The target is primosomal replication protein N from Pseudomonadota, a bacterial protein that helps restart stalled DNA replication. The site spans several strands, a short stretch of helix and neighbouring loops.

Target sequence: MTETGFNQLHLDARIAELLPLRRTPAGVLVATCGLTHESKQMEAGMLRDVSVELQAVAVGELAGMLASAAPGMRIRVAGFLAAKSLRSRAPVLHLSKIEFLEGNENGVQQEVCKEKG

Starting minibinder, 88 residues: SNLSPAERREKERMVRELKVDIAELQMLIGVTEKNIRRLARAMAAETSGRRLAAKQEEMRWLLRYLSQLKRYLEEHKTAKAELEAELA

A model of the two together, with the target as the first chain:
């Protein structure tokens, strides 16, 4: 067990496909979706168009948040990357934070429903 | 309990799924704890009040997430134990 190996990704993306919501035998929600990202980035002194697709998964309350969204919505997420499976090296983003960007103009906020004990 | 062969096979499948879910939750907890420790070190070194406030907000999200993962792990362990008792 090591303390090295920082693994944190922050990404602005659009929700692509949203797979059917799954519930574990213990009743915990799991949501899986595709994310698409497009931006312009500076690389080796040149401005480049970037386009990437990435699979994301969320558990519990975050899965409920993701499942209530729709394809095409813009989100800002954070999480860590891991391999899809022992047999596949395809990356999957395990979400720890989701911020919905859709409908946010002129400072309208809808945070009154957030309650923590 | 008097499980039919079909009922027994289904419960055995559920136990296998719970084992995978538990391993996944343990991995998520481990990574989250490492991220929290790294963020705590970054907060201790931070000299900007604005950047420190942002890191404090991120820490609150990580701590909440960790708390939720630990609760889910215990729920999965309980569900697995109950199924194993039915199968014994």
């Amino acid at each position: 067990m090591t303390e090295t190996g920082f693994n944190q990704l922050h990404l602005d993306a659009r929700i692509a496909e949203l797979l059917p919501l799954r519930r574990t035998p213990a009743g915990v929600l799991v949501a899986t979706c595709g994310l698409t990202h497009e931006s312009k980035q500076m690389e080796a002194g040149m401005l480049r168009d970037v386009s990437v697709e990435l699979q994301a998964v969320a558990v519990g309350e975050l899965a409920g948040m993701l499942a209530s969204a729709a394809p095409g919505m813009r989100i800002r997420v954070a999480g860590f990357l891991a391999a899809k499976s022992l047999r596949s090296r395809a990356p999957v983003l395990h979400l720890s934070k989701i911020e919905f960007l859709e409908g946010n103009e002129n400072g309208v906020q809808q945070e009154v429903c957030k309650e923590k004990g | 309990s008097n499980l039919s062969p079909a009922e027994r096979r289904e419960k055995e499948r559920m136990v296998r799924e719970l084992k995978v879910d538990i391993a996944e939750l343990q991995m998520l907890i481990g990574v989250t704890e490492k991220n929290i420790r790294r963020l705590a070190r970054a907060m201790a070194a931070e000299t900007s009040g604005r950047r420190l406030a942002a890191k404090q907000e991120e820490m609150r999200w990580l701590l909440r997430y960790l708390s939720q993962l630990k609760r889910y792990l215990e729920e999965h362990k309980t569900a697995k134990a109950e199924l194993e008792a039915e199968l014994a």

The binder meets the site with two helices. The first runs from the target's Pro25 and Ala26 loop, past Phe80, to the N-terminal loop around Phe6. The second lies against target residues including Lys97, Glu61 and Thr24.

All structures and outcomes here are model predictions, and experiments might show something different. Each trial makes one or two swaps in the current lead, the best design so far, and is compared with it.

Could Leu18Tyr weaken the interaction with the target?

Yes, it is predicted to weaken it. Leu18, on the binder's first helix, rests against the target's Pro25 and Ala26. The variant cannot be placed reliably on the target, so its contacts are unknown, though a bulky ring may fit this loop less well than leucine. The starting design remains the current lead.

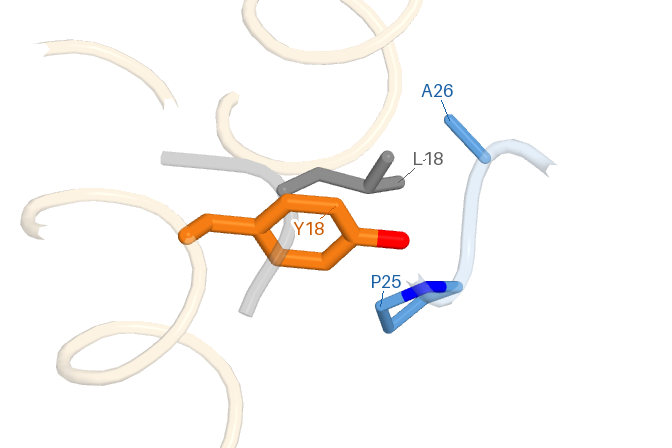
Leu18Tyr is shown with the old side chain in gray, the new one in orange, and target residues Pro25 and Ala26 in blue. These views use one predicted model apiece and draw its polar contacts as dashes; the description keeps to bonds found in a majority of the models.

I'm worried Arg64Lys with His76Phe might hurt binding. Should I be?

Yes, binding is predicted to worsen. On the binder's second helix, Arg64 forms a salt bridge with target Glu61, while His76 hydrogen-bonds to target Thr24 and lies against Ala26 and Val28. Lysine keeps the charge with less reach, and phenylalanine keeps a ring but lacks its hydrogen-bonding nitrogens. The variant has no dependable modelled position, and neither swap can be blamed alone. Both are dropped.

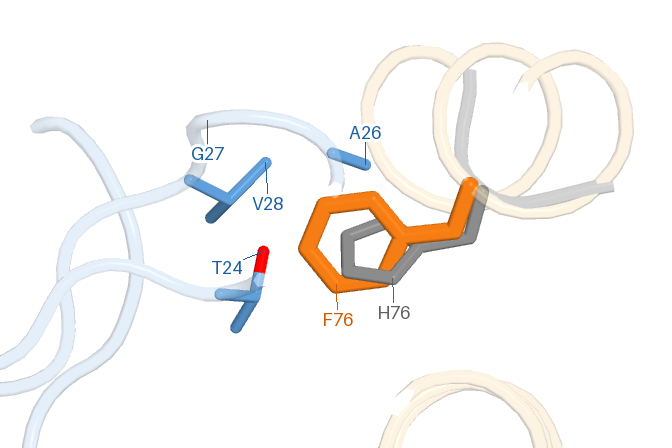
His76Phe is shown near target Thr24, Ala26 and Val28, with the variant laid onto the earlier design's pose.

Does the Arg38His variant gain or lose affinity for the target?

It gains a great deal of predicted affinity. Arginine and histidine at this first-helix position both lean on target Phe6, and elsewhere binder Glu24 loses its hydrogen bond to target His94. A compact ring may suit Phe6 better than a long, charged chain, but the contacts do not explain so large a gain. Arg38His is carried forward.

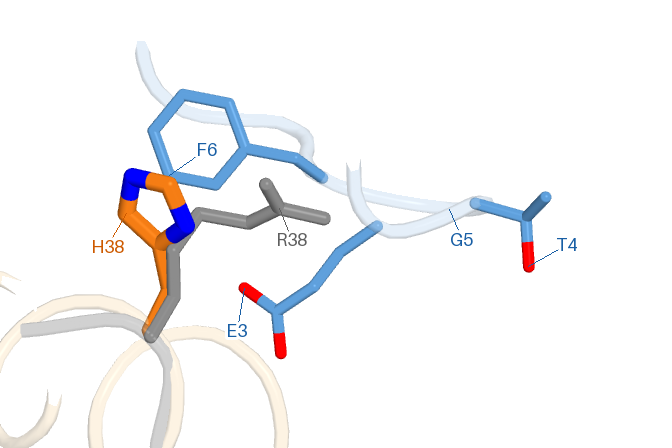
Arg38His is shown beside target Glu3, Thr4, Gly5 and Phe6.

If Lys34Asn is made, would you call the result a stronger or weaker binder?

Stronger, by prediction. Lys34, a helical turn from the binder's His38, only grazes target Thr4 and Gly5. Asparagine hydrogen-bonds to the backbone of both and sits against Thr4. Its short amide can both donate and accept hydrogen bonds, which probably suits the exposed backbone of this loop. The swap joins the current lead.

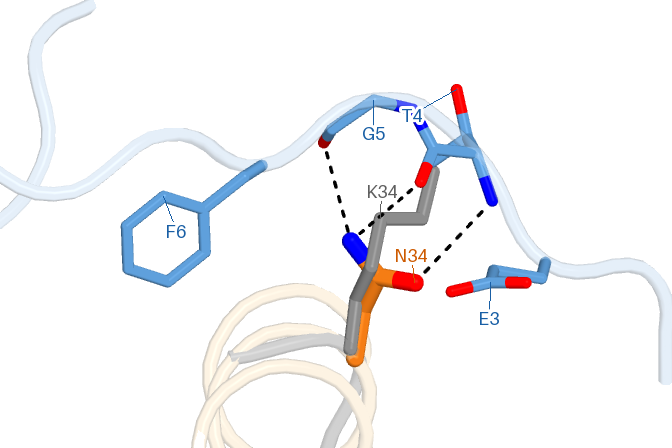
Lys34Asn is shown along the target stretch from Glu3 to Phe6.

Could Leu62Gln in the binder weaken the interaction?

Yes, weaker binding is expected. This second-helix residue hardly reaches target Gln8 and Ser96 in either form, but the variant loses a hydrogen bond between binder His38 and target Glu3. The effect may be indirect, with leucine supporting the binder's helices better than a polar side chain does. Leucine stays.

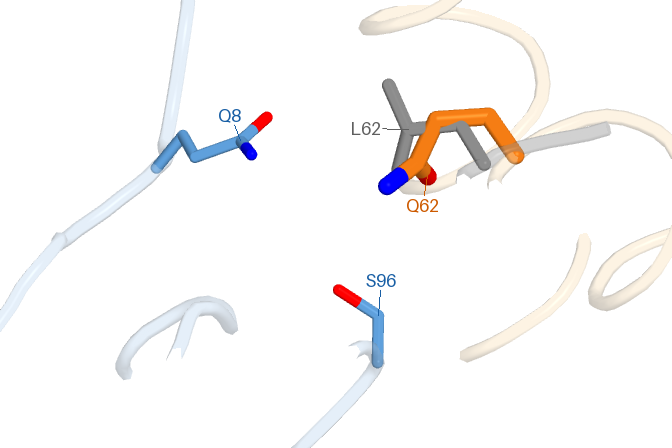
Leu62Gln is shown near target Gln8 and Ser96.

Should I worry that Gln68Met with Tyr72Arg might wreck binding?

Yes, binding is predicted to be far worse. Both second-helix residues hydrogen-bond to target Glu61, with Tyr72 reaching its backbone and also covering target Val28 and Gly60. Methionine gives up the polar amide, and arginine puts a flexible, charged chain where a flat ring was. Either could matter, but the swaps come together and the variant's placement is uncertain. Neither is kept.

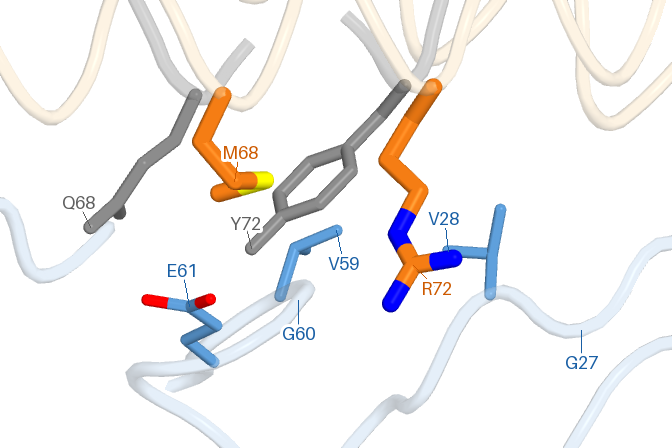
Gln68Met and Tyr72Arg are shown with target Val28, Val59, Gly60 and Glu61.

Can you tell me whether Gln68Asn gains or loses affinity?

It gains affinity in the model. Asparagine preserves the hydrogen bond to target Glu61 while giving up glutamine's broader contact with that residue. No new contact explains the gain, although a shorter amide may make the bond with less loss of flexibility. Gln68Asn enters the current lead.

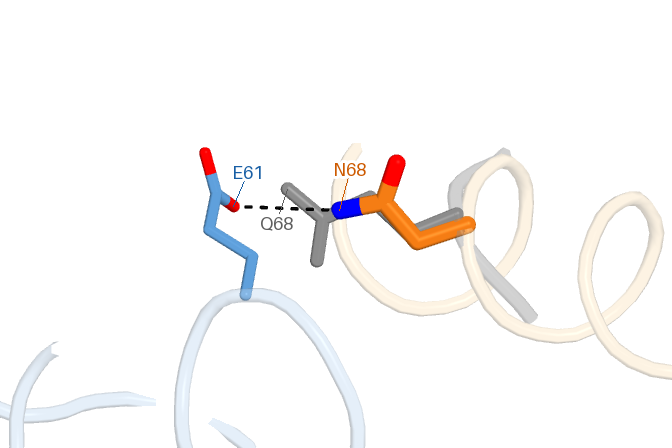
Gln68Asn is shown beside target Glu61.

Would Glu57Asp make a stronger or weaker binder?

Neither; predicted binding is comparable to before. Glu57, on the binder's second helix, only brushes target Lys97, whereas aspartate forms a salt bridge with it. Surface charge pairs compete with water, which may be why this one brings no clear benefit. The current lead is unchanged.

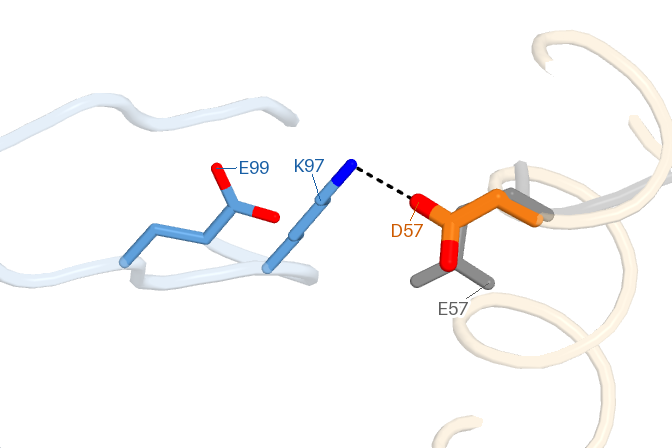
Glu57Asp is shown with target Lys97 and Glu99.

Could His76Leu loosen the binder's hold on the target?

Yes, the predicted loss is large. Binder His76 combines a hydrogen bond to target Thr24 with close contact against Thr24, Ala26 and Val28. Leucine's side chain cannot make that bond, and the variant finds no reliable placement. Since the earlier pair containing His76Phe also fares worse, this spot probably needs more than hydrophobic bulk. Histidine stays.

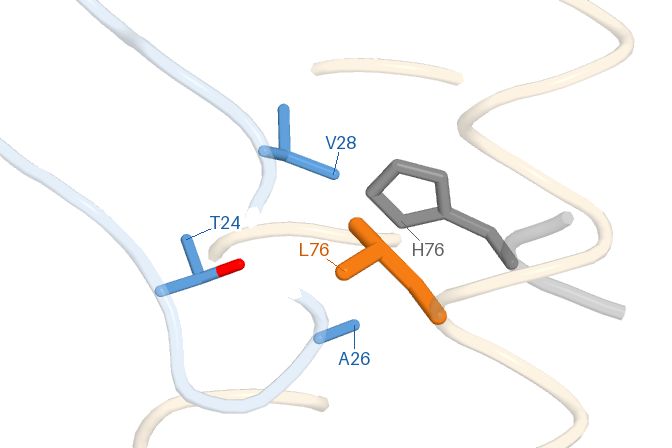
His76Leu is shown among target Thr24, Ala26 and Val28.

I'm worried Leu28Met with Glu57Asp might hurt binding. Should I be?

No, the pair is predicted to enhance it. On the binder's first helix, Leu28 touches target Phe80 and His94, while methionine keeps Phe80 and trades His94 for Val59. Binder Asp57 again pairs with target Lys97, and binder Asn35 gains contact with target Asn7. Glu57Asp alone makes little difference to the same lead, which points to methionine, alone or in concert with it. Its flexible, unbranched chain may fit this hydrophobic patch better. Both swaps are carried forward.

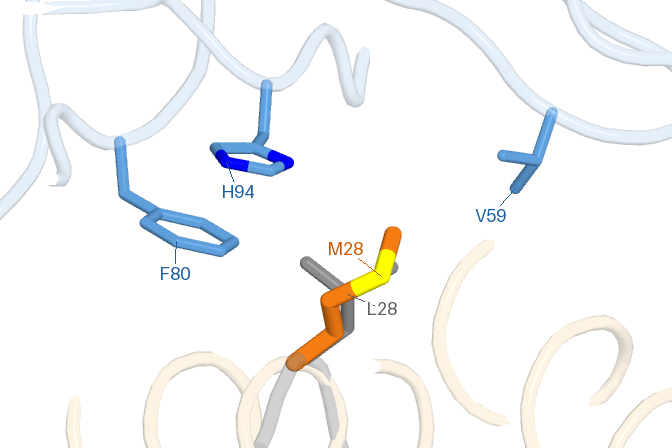
Leu28Met is shown with target Val59, Phe80 and His94.

Does the Glu75Asn variant gain or lose affinity?

Neither; computed affinity is about the same. Glu75, on the binder's second helix, skims target Ala26 and Val28, and asparagine skims only Ala26. The charge seems to matter little at this fringe of the site. The swap is not kept.

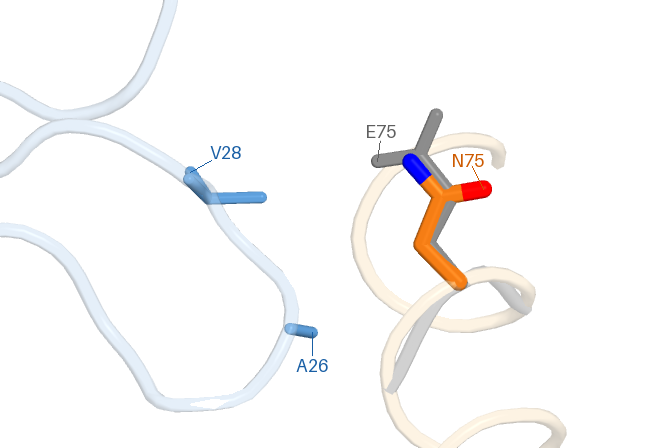
Glu75Asn is shown near target Ala26 and Val28.

With Met27Gln, would you call the binder stronger or weaker?

Neither; it is expected to bind much as before. Binder Met27, on the first helix, lies against target Phe80, while glutamine makes no lasting contact. Binder Met28 also loses touch with target Val59, which cautions against crediting that contact for the earlier gain. Binder Met28 and Val31 may cover Phe80 well enough by themselves. The current lead keeps Met27.

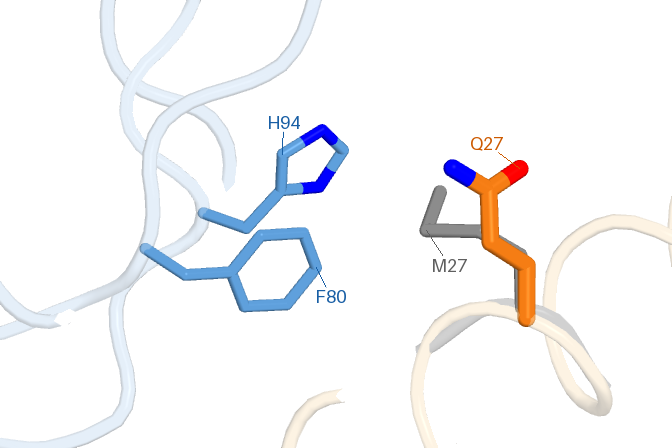
Met27Gln is shown with target Phe80 and His94.

Could Met14Phe weaken the interaction?

Unlikely; it is predicted to stay similar. Both side chains rest on target Pro25 from the early part of the first helix. An aromatic ring can stack well on proline, but here it appears to offer no more than methionine does. Methionine stays.

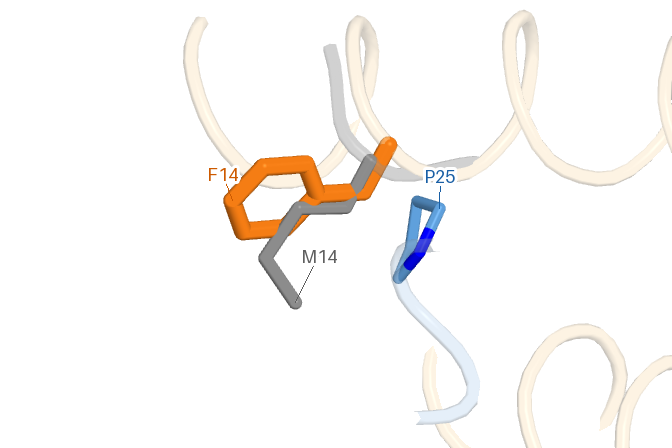
Met14Phe is shown beside target Pro25.

Should I be worried about making Leu18Pro and Tyr65Arg together?

Yes, predicted binding falls sharply. Binder Leu18 contacts target Pro25 and Ala26, and binder Tyr65, on the second helix, nestles against target Leu62, Leu95 and Ser96. Proline tends to disrupt a helix, and arginine would bring charge to a largely hydrophobic patch. Both are plausible causes, but the variant yields no trustworthy complex and the trial cannot separate them. Both swaps are dropped.

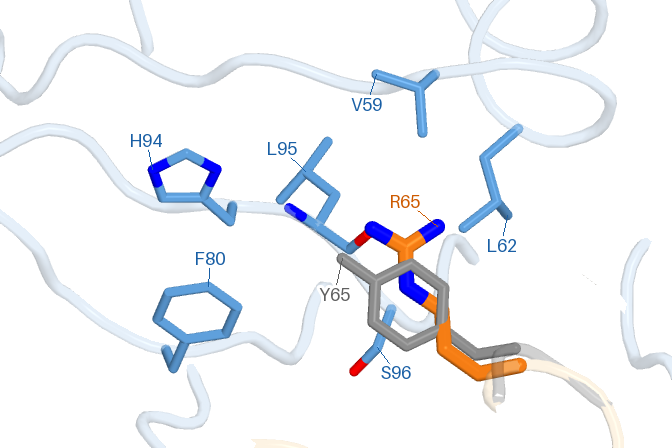
Tyr65Arg is shown near target Leu62, Leu95 and Ser96, with the variant laid onto the earlier design's pose.

Can you tell me whether Glu75Leu gains or loses affinity?

Neither; modelled affinity holds about level. Like glutamate, leucine makes only glancing contact with target Ala26 and Val28. It probably sits too far out to bury much of its hydrophobic surface. The current lead stands.

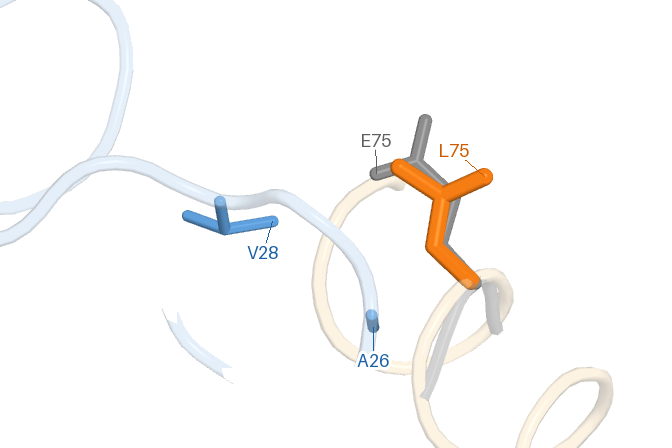
Glu75Leu is shown near target Ala26 and Val28.

If Glu17Asp is made, is the result a stronger or weaker binder?

Neither; the prediction is comparable to before. This first-helix residue touches target Pro25 in both forms. The swap shortens the side chain but preserves its charge and contact, which may explain the tolerance. Glutamate is retained.

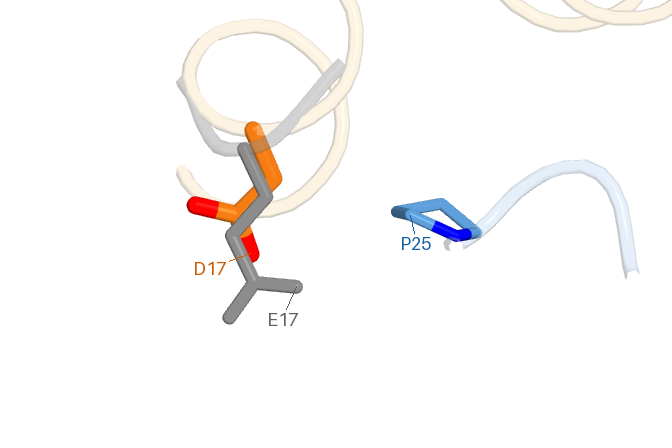
Glu17Asp is shown beside target Pro25.

Could Arg41Lys with Glu75Tyr weaken the interaction?

Unlikely; computed binding stays similar. Arg41, on the binder's first helix, has a salt bridge to target Glu3, while lysine holds no stable contact. Binder Tyr75 remains as marginal to target Ala26 and Val28 as glutamate, and binder Asn34 gains a hydrogen bond to target Thr4. These changes may each be minor or may offset one another. Neither swap is adopted.

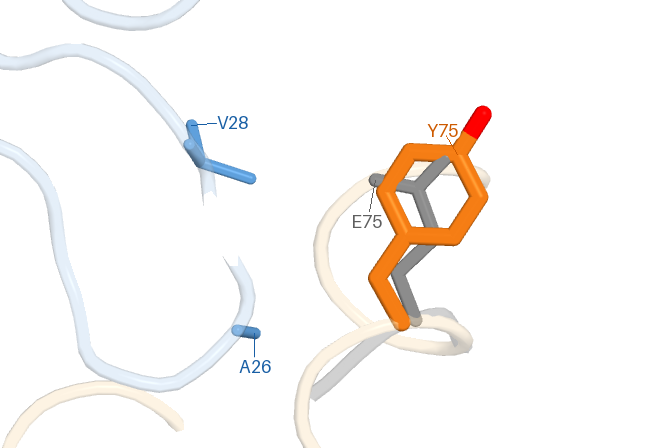
Glu75Tyr is shown near target Ala26 and Val28.

I'm worried Leu18Tyr might hurt binding in the current lead. Should I be?

Yes, binding is again predicted to worsen. Tyrosine keeps leucine's contacts with target Pro25 and Ala26 and adds a hydrogen bond to the Pro25 backbone. However, binder Met14 loses contact with Pro25, and binder Ala79 with Ala26. The larger ring may hold the loop away from these neighbours, costing more than the new bond returns. Leucine stays.

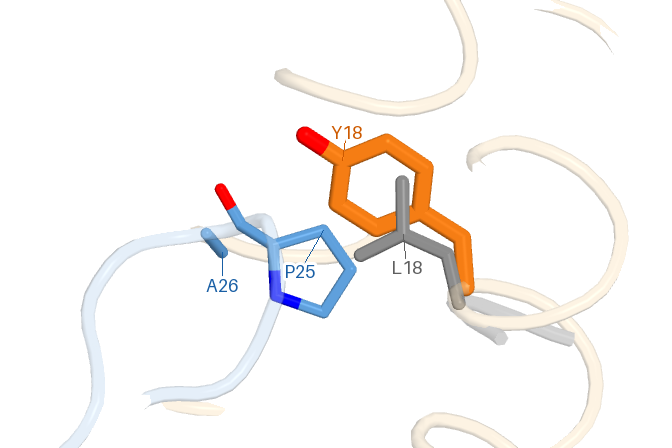
Leu18Tyr is shown with target Pro25 and Ala26.

Does the Glu58Asn variant gain or lose affinity?

Neither; predicted affinity is essentially unchanged. Glu58, on the binder's second helix, hydrogen-bonds to target Gln8 and His10, while the shorter, neutral asparagine scarcely reaches His10. The contacts do not explain why losing these bonds is tolerated. The swap is not kept.

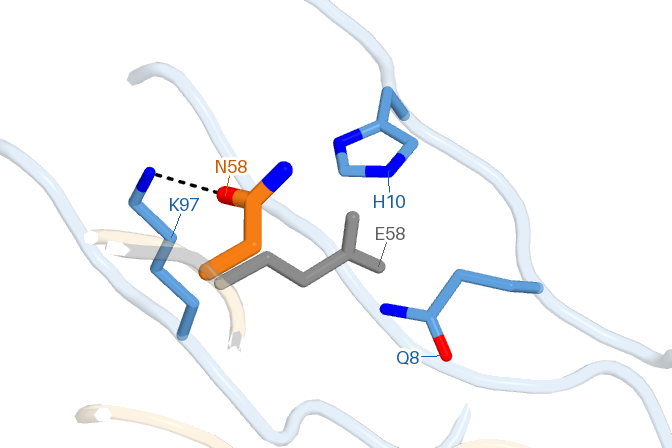
Glu58Asn is shown with target Gln8, His10 and Lys97.

Which design comes out best overall?

It is the one carrying Leu28Met, Lys34Asn, Arg38His, Glu57Asp and Gln68Asn. It is predicted to bind far better than the start, and its interface is modelled with confidence.

Final sequence: SNLSPAERREKERMVRELKVDIAELQMMIGVTENNIRHLARAMAAETSGRRLAAKQDEMRWLLRYLSNLKRYLEEHKTAKAELEAELA

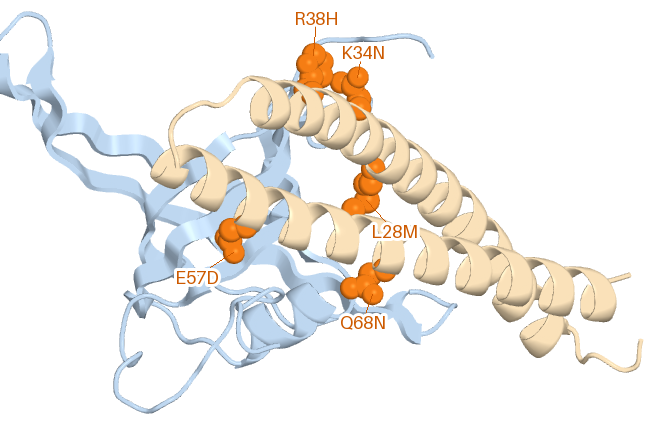
The whole final complex is shown with the target in pale blue, the binder in pale orange, and side chains that differ from the start as orange spheres.

What does this target want from a binder?

Along the target's N-terminal loop, the predictions favor compact polar side chains: binder His38 against Phe6, and binder Asn34 bonded to the backbone of Thr4 and Gly5. They also favor a short amide at binder position 68 for target Glu61, and histidine at 76 for target Thr24. Methionine at binder position 28 suits the patch around target Phe80, at least alongside binder Asp57, and leucine at 18 suits the target's Pro25 loop. Binder Arg64, Tyr65 and Tyr72 look worth keeping, though the evidence comes only from paired swaps.

The predictions argue against tyrosine at binder position 18, glutamine at 62 and purely hydrophobic residues at 76, and less directly against proline at 18 or arginine in place of either interface tyrosine. Binder positions 14, 17, 27, 41, 57, 58 and 75 tolerate the swaps tried. An added hydrogen bond or salt bridge does not by itself promise better predicted binding, so each is best judged together with the contacts around it.